User: What surface does this 73-residue minibinder cover on its target, 2-hydroxy-3-keto-5-methylthiopentenyl-1-phosphate phosphatase from the Bacteroidota/Chlorobiota group?

Target: MIKIFIDFDGTITTQDVGDAMFISFGGDICNKYIQEYRAGNLTAVDCFNLECHACKGTLQADLDIFLDRQTINSTFTDFHRFCKEQEIPHFILSDGMDYYIKRILENNGITDIPFFTNHLEIVPLENEIEILFKPSFPFLDENCNRCACCKRNHMLARTADDDIIVYIGEGYSDRCPVRYADIVFAKDELLTYCQQENISFFEYRTFSDIKSRMQMLLSHKQSKKNNGLHKRRQAQLATRDVYLGG

Starting binder: MAESLKRWFREEGPDLFSKSVLLLLFAARVFRDDDDPEDRADFLAQAERALERYAGDPEKAAALAEAIEIVRS

This is the structural model for those sequences.
Amino acid sequence: MIKIFIDFDGTITTQDVGDAMFISFGGDICNKYIQEYRAGNLTAVDCFNLECHACKGTLQADLDIFLDRQTINSTFTDFHRFCKEQEIPHFILSDGMDYYIKRILENNGITDIPFFTNHLEIVPLENEIEILFKPSFPFLDENCNRCACCKRNHMLARTADDDIIVYIGEGYSDRCPVRYADIVFAKDELLTYCQQENISFFEYRTFSDIKSRMQMLLSHKQSKKNNGLHKRRQAQLATRDVYLGG
Amino acid sequence: MAESLKRWFREEGPDLFSKSVLLLLFAARVFRDDDDPEDRADFLAQAERALERYAGDPEKAAALAEAIEIVRS
């Protein structure tokens, strides 16, 4: 069976909404936190805690307006429909926050796709107009500090050994899960990472590109096992994974 | 830029030093580069007290010593 796992920020959305939200409401210091996290100088959880604290005093109305202006790749809606019509299980895996992911999906009429991500509680301050951001991390892997929501664990928990794992991403948090995927669709930073690490991938610009490639793969009768497609995942599982980046 | 991190440090107080080694070292670099000697002195005093508290944790104690060295540089 084919199972598809899809990054959210910058992949489904037209920009990295998480970073844009934190920079908009937490200020330029959030750029510093993000850069230090990417450099390996902060854990993912530390970065989120710092970013959320920097956002203290945000006006609820401004947050909601900001999120309601976010857009998704218009081709994603057609891709989601295609997956449903083909009865292909597909999931959003995100190292972002549920508050904005749920809101953006609902604004675009998408309410039937499972997603797994970090939790963001919006807590009113005493004036009931200003808020603070209260994060929590229900999917943290205790043996890893590079992600707050472990995409690898979610992906592996939802796949059988003979399933074909398709991963779709663009950014930094996609570096770990692609090592366990059989088919990778990559753009931007993730594409560069796959080139550097000799990970096979298909380049894409839109979800229409991904749909077209998937239709070709389905037409070739994907019932055959391919040892080349599973070699990377089998090697990683056999060695008991080491944190590979984040 | 540093004001948000310094505010958080004041709010966390001793609990900041229970956080990750990476966060501690990042905070030390921010206080080293800040122009406010009172904030640096406060960080140093709290870090030195934390050395006593974490004496039984070699990794944390080493990180605290490194953080102190960073701020003093």

Reply: It covers two helical stretches and the loop between them, where the target's Y33, L42 and L50 offer a hydrophobic patch alongside polar E36, D46 and H53. All structures and outcomes here come from computation, not experiment.

User: The binder's M1 rests on target D28 and I29, and L5, in helix 1, grazes target Y33 and L50. What do M1S and L5V do together?

Reply: They are predicted to be very damaging, leaving no reliable binding pose. Both shorten a side chain and may remove packing, but their effects cannot be separated.

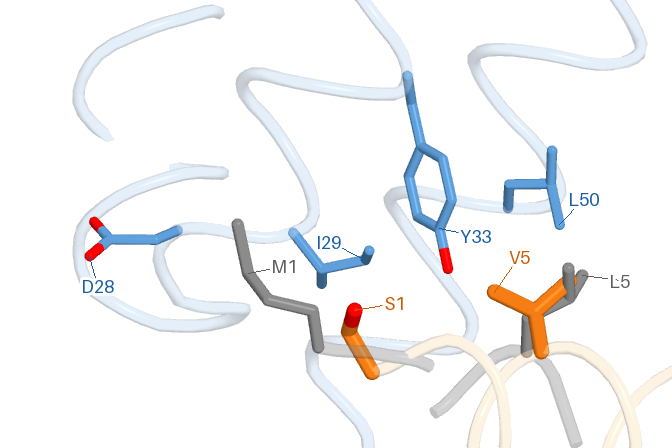
M1S and L5V near target D28, I29, Y33 and L50, with old side chains gray, new ones orange and target residues blue. Dashes in these pictures mark polar contacts in a single prediction; the text goes by what most predictions agree on, which may be fewer bonds.

User: In binder helix 3, L23 lies against target D46 and L50. What about L23Y?

Reply: The modelled interface deteriorates sharply, and the mutant cannot be placed with confidence. Tyrosine is probably too bulky for the space leucine fills.

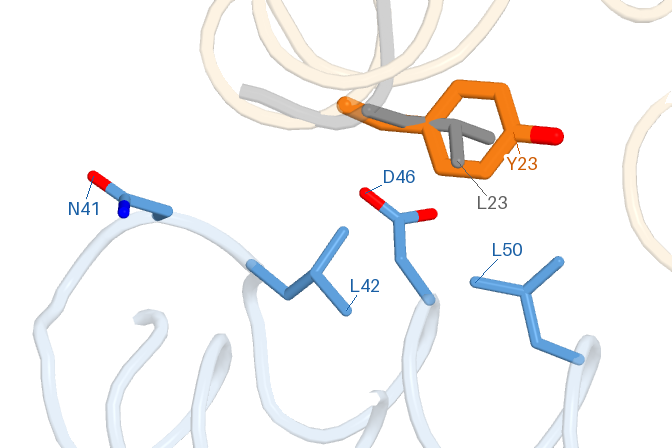
L23Y near target L42, D46 and L50.

User: L16, in binder helix 2, has no lasting target contact. How does L16F fare?

Reply: It is predicted to be advantageous, and this mutant becomes the parent sequence for further edits. F16 makes no steady contact either. Elsewhere, binder S4 gains a hydrogen bond to target Y33 and contact with A54, and binder W8 reaches target N49, while binder E11 and F26 stop packing against target H53 and K32, respectively. The larger ring may adjust how the helices sit, though the contacts do not establish this.

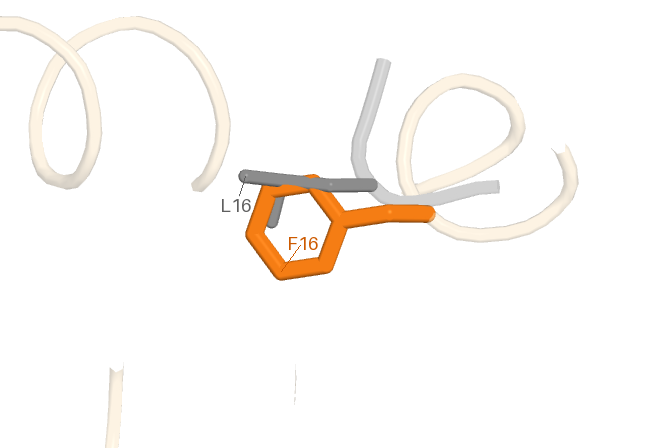
L16F, with no target residue near enough to draw.

User: Binder L22, in helix 3, meets the target loop at N41 and L42. And L22F?

Reply: The modelled interface deteriorates greatly. F22 keeps both contacts and adds target T43, so the contacts do not explain the result. A rigid ring may fit this loop less well than leucine.

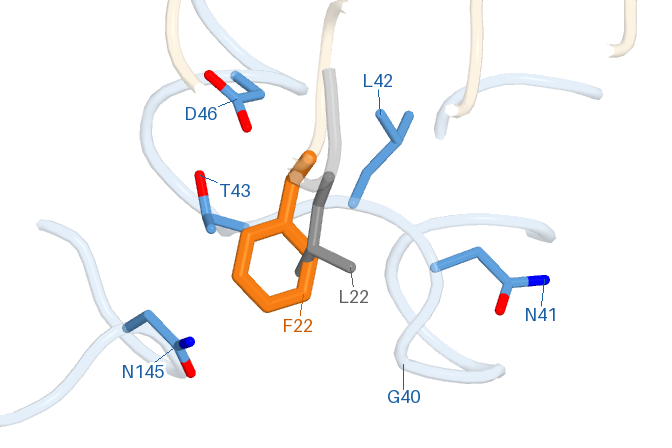
L22F beside target N41, L42 and T43.

User: Binder L5 now rests on target L50. What happens with L5P?

Reply: Proline is predicted to be severely damaging, with no dependable pose. Lacking a backbone amide hydrogen, it probably distorts helix 1.

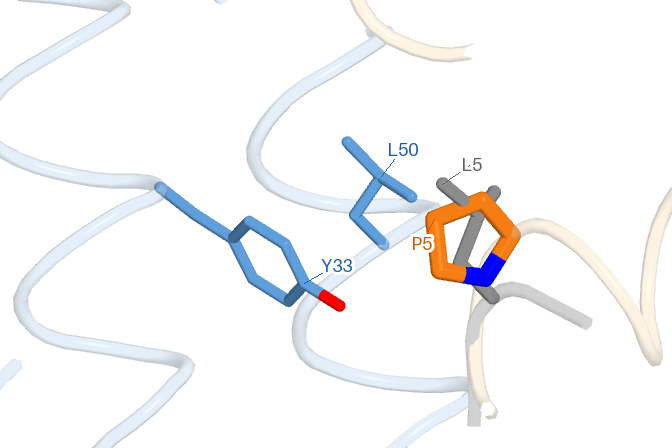
L5P near target Y33 and L50.

User: E11, in binder helix 1, forms a salt bridge with target K56. What does E11A do?

Reply: The modelled interface improves, and E11A joins L16F in the parent sequence. A11 has no steady contact, but binder S4 now packs against target Y33 and H53, and binder R7 against target K56. Binder L23 loses target L50, and binder R29 loses its salt bridge to target E36. Alanine favors helices and may let helix 1 settle better.

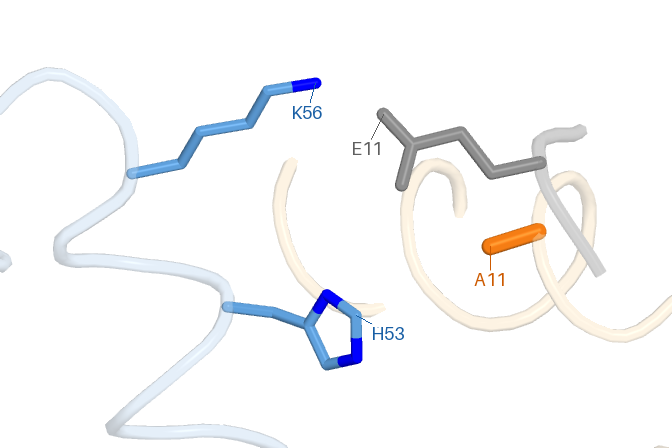
E11A near target H53 and K56.

User: In binder helix 3, F26 touches target Y33, E36, L42 and L50, while F31 has no steady partner. What about F26Y with F31Y?

Reply: The pair is predicted to be highly damaging, and no trustworthy pose emerges. Burying a hydroxyl at position 26 could be costly, but F31Y may also contribute.

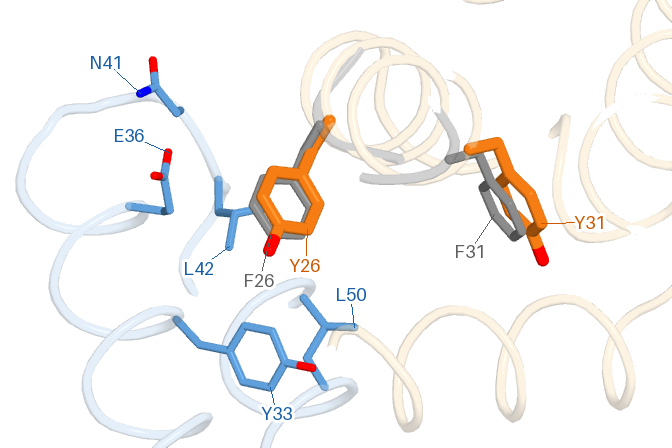
F26Y and F31Y with target Y33, E36, L42 and L50.

User: Binder R29, also in helix 3, now only brushes target E36 and N41. And R29G?

Reply: The modelled interface deteriorates badly, leaving the placement uncertain. Glycine may loosen the helix, and losing a positive charge near target E36 may matter too.

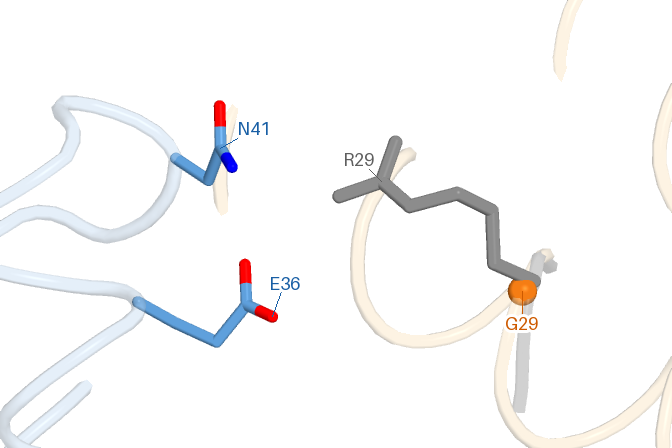
R29G overlaid on the parent's pose, near target E36 and N41.

User: What if L22A replaces the binder leucine against target N41 and L42?

Reply: That is predicted to be very damaging, with no convincing pose. As both alanine and phenylalanine fare poorly, the loop seems to need leucine's size and shape.

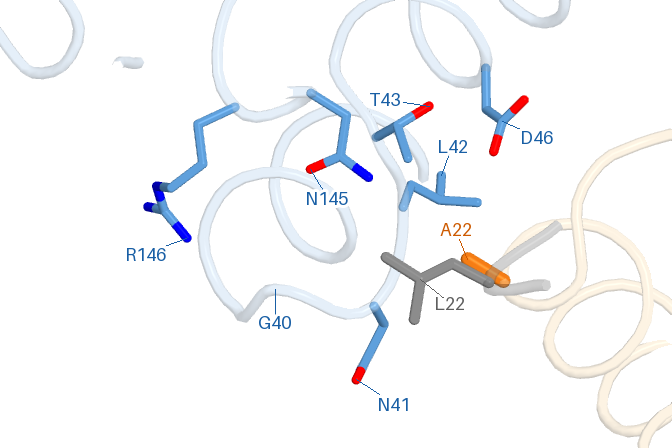
L22A beside target N41, L42 and T43.

User: Binder L5 contacts target L50, and binder L23 contacts target D46. How do L5M and L23R fare together?

Reply: The modelled interface deteriorates steeply, and the binder finds no clear position. Arginine could in principle pair with D46, but may be too long here, just as tyrosine seems too large. The share due to L5M is unknown.

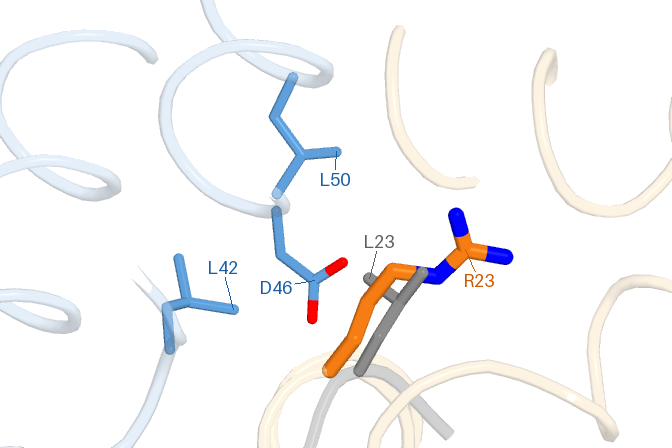
L23R near target L42, D46 and L50.

User: W8, in binder helix 1, spans target D46, N49, L50 and H53. What does W8L do?

Reply: It is predicted to be strongly damaging, and the pose becomes unreliable. Leucine probably cannot cover the stretch of target helix that the broad indole ring does.

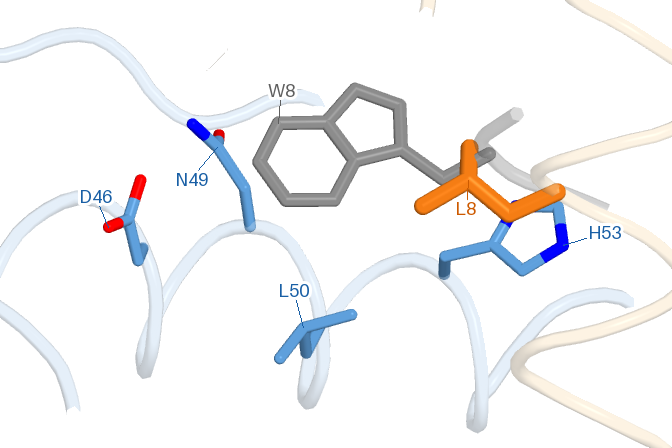
W8L with target D46, N49, L50 and H53.

User: And F26L, where the binder's ring meets target Y33, E36, L42 and L50?

Reply: The modelled interface deteriorates markedly, with no secure placement. Hydrophobicity alone seems insufficient, and the flat ring may be needed to fill this patch.

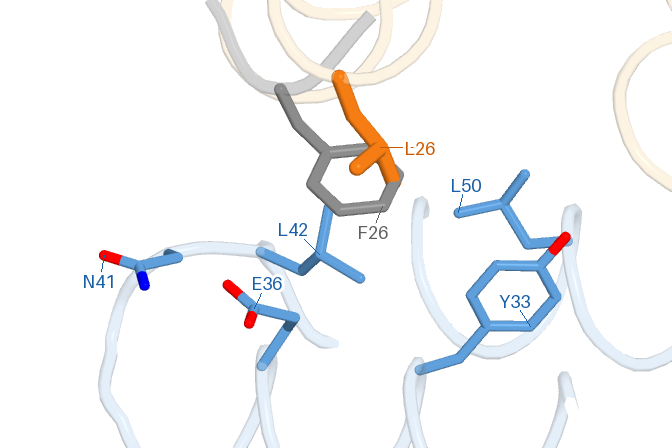
F26L among target Y33, E36, L42 and L50.

User: R7, in binder helix 1, hydrogen-bonds to the target's H53 backbone and lies against its like-charged K56. What if R7Y accompanies F26R, which replaces that same ring?

Reply: This mutant is predicted to be severely damaging to the interface and yields no credible pose. A charge probably sits poorly against target L42 and L50, although R7Y cannot be cleared of a role.

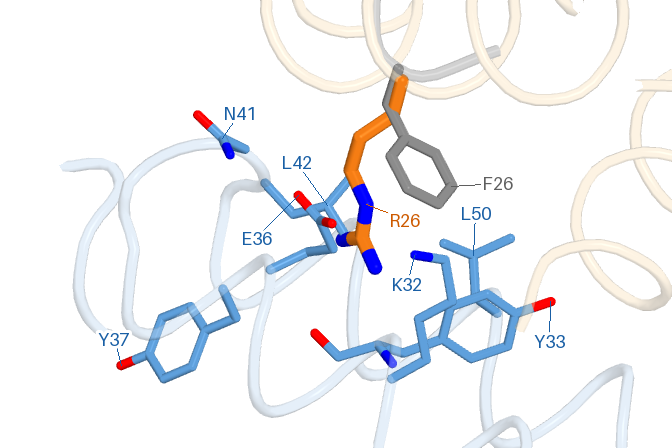
F26R overlaid on the parent's pose, near target Y33, E36, L42 and L50.

User: Binder M1 skims target I29, and binder R29 skims target E36 and N41. What about M1I with R29L?

Reply: The modelled interface deteriorates greatly, and the pose is unresolved. Leucine suits helices, so this and R29G hint that arginine's charge matters, but M1I clouds that inference.

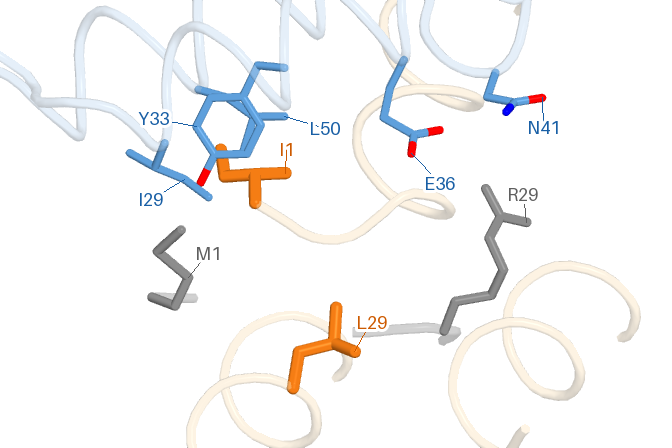
M1I and R29L overlaid on the parent's pose, near target I29, E36 and N41.

User: How does the binder's F26V fare at the patch of target Y33, E36, L42 and L50?

Reply: Valine is predicted to be very damaging, again without a reliable pose. It reaches less far than leucine and favors helices less, so it probably leaves the patch unfilled.

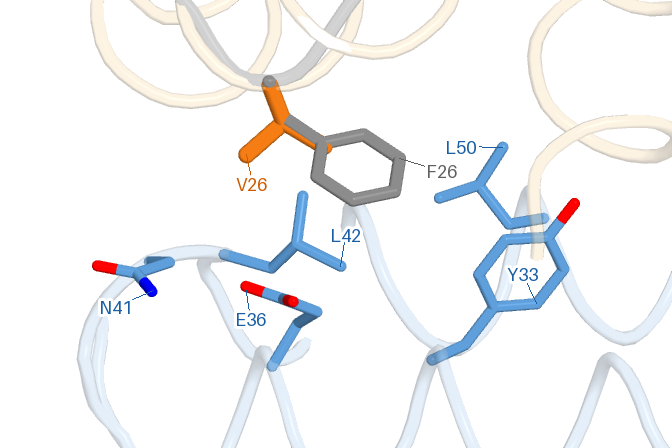
F26V overlaid on the parent's pose, among target Y33, E36, L42 and L50.

User: A2, in the binder's opening loop, has no steady contact, while W8 covers target D46, N49, L50 and H53. What about A2D with W8L?

Reply: The pair is predicted to be tolerated, about level with the parent sequence, which stays unchanged. D2 packs against target I29 and Y33 and hydrogen-bonds to Y33. L8 keeps only target H53, with a backbone hydrogen bond. Binder L23 regains target L50, while binder S4 loses target Y33 and H53. Since W8L alone is so costly, A2D appears to compensate, perhaps by anchoring the binder's N-terminus.

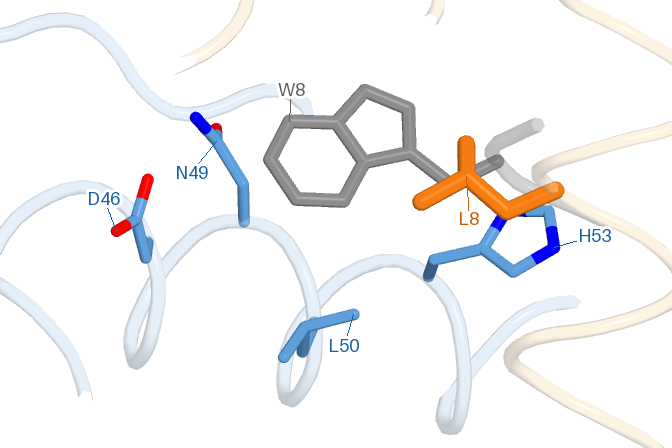
W8L near target D46, N49, L50 and H53.

User: S4, in binder helix 1, hydrogen-bonds to target Y33 and touches Y33, H53 and A54. What if S4V accompanies A2D at the otherwise unengaged position 2?

Reply: The modelled interface improves, and both edits enter the parent sequence. V4 keeps serine's packing partners, while D2 touches target I29 and Y33 and supplies the hydrogen bond to Y33. Binder W8 gains a hydrogen bond to target H53 but leaves D46, binder L22 reaches target T43, and binder R7 parts from target K56. Aspartate may take over the polar role while valine packs better, though neither earns sole credit.

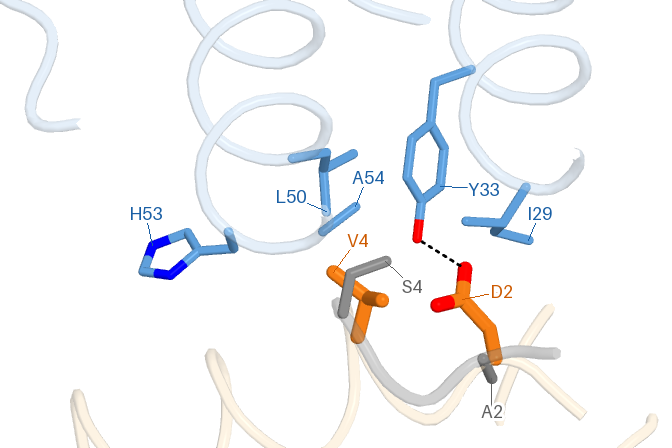
A2D and S4V with target I29, Y33, H53 and A54.

User: Binder W8 now lies on target N49, L50 and H53, hydrogen-bonding to H53. What does W8L do here?

Reply: It is predicted to be damaging, so W8 stays. L8 still touches target L50 and H53, but the N49 contact and the hydrogen bond go, and binder F26 loses target L50. D2 may help preserve the pose without replacing what the indole provides.

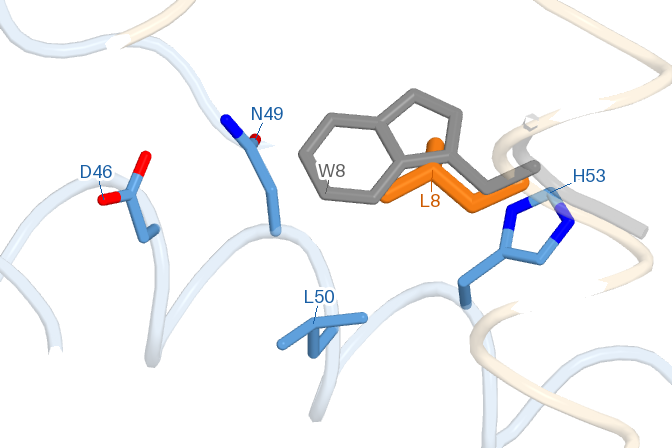
W8L beside target D46, N49, L50 and H53.

User: Which sequence ranks highest overall?

Reply: The mutant carrying A2D, S4V, E11A and L16F ranks far above the start, with a confidently modelled interface.

Its sequence: MDEVLKRWFRAEGPDFFSKSVLLLLFAARVFRDDDDPEDRADFLAQAERALERYAGDPEKAAALAEAIEIVRS

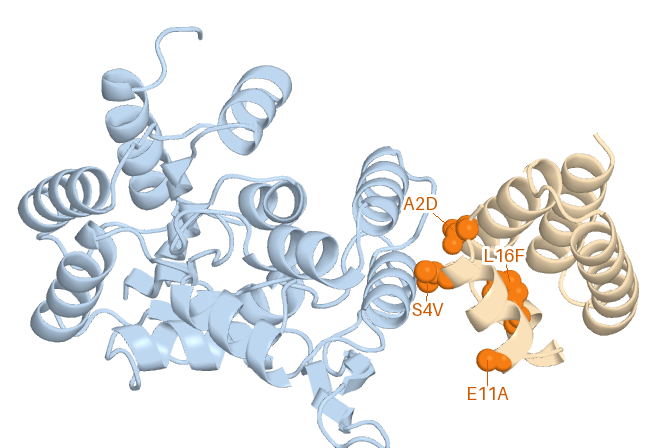
The whole final complex, with the target pale blue, the binder pale orange and side chains that differ from the start as orange spheres.

User: What does this target want from a binder?

Reply: The predictions favor two aromatic anchors: F26 on the target's Y33, L42 and L50 patch, and W8 along its N49, L50 and H53. Around them they favor binder leucines, with L5 on target L50, L22 on the target's N41 to T43 loop, and L23 on target D46. Near the binder's N-terminus, they favor D2 hydrogen-bonding to target Y33, paired with a small hydrophobic V4. The best model also has binder S20 hydrogen-bonded to target D46 and binder R29 salt-bridged to target E36, while the binder's A11 and F16 seem to help indirectly.

They argue against smaller side chains at binder positions 8 and 26, resizing L22, enlarging L23, proline at 5 and glycine at 29. Polar groups at 26 also look unfavorable, though that evidence comes only from paired edits.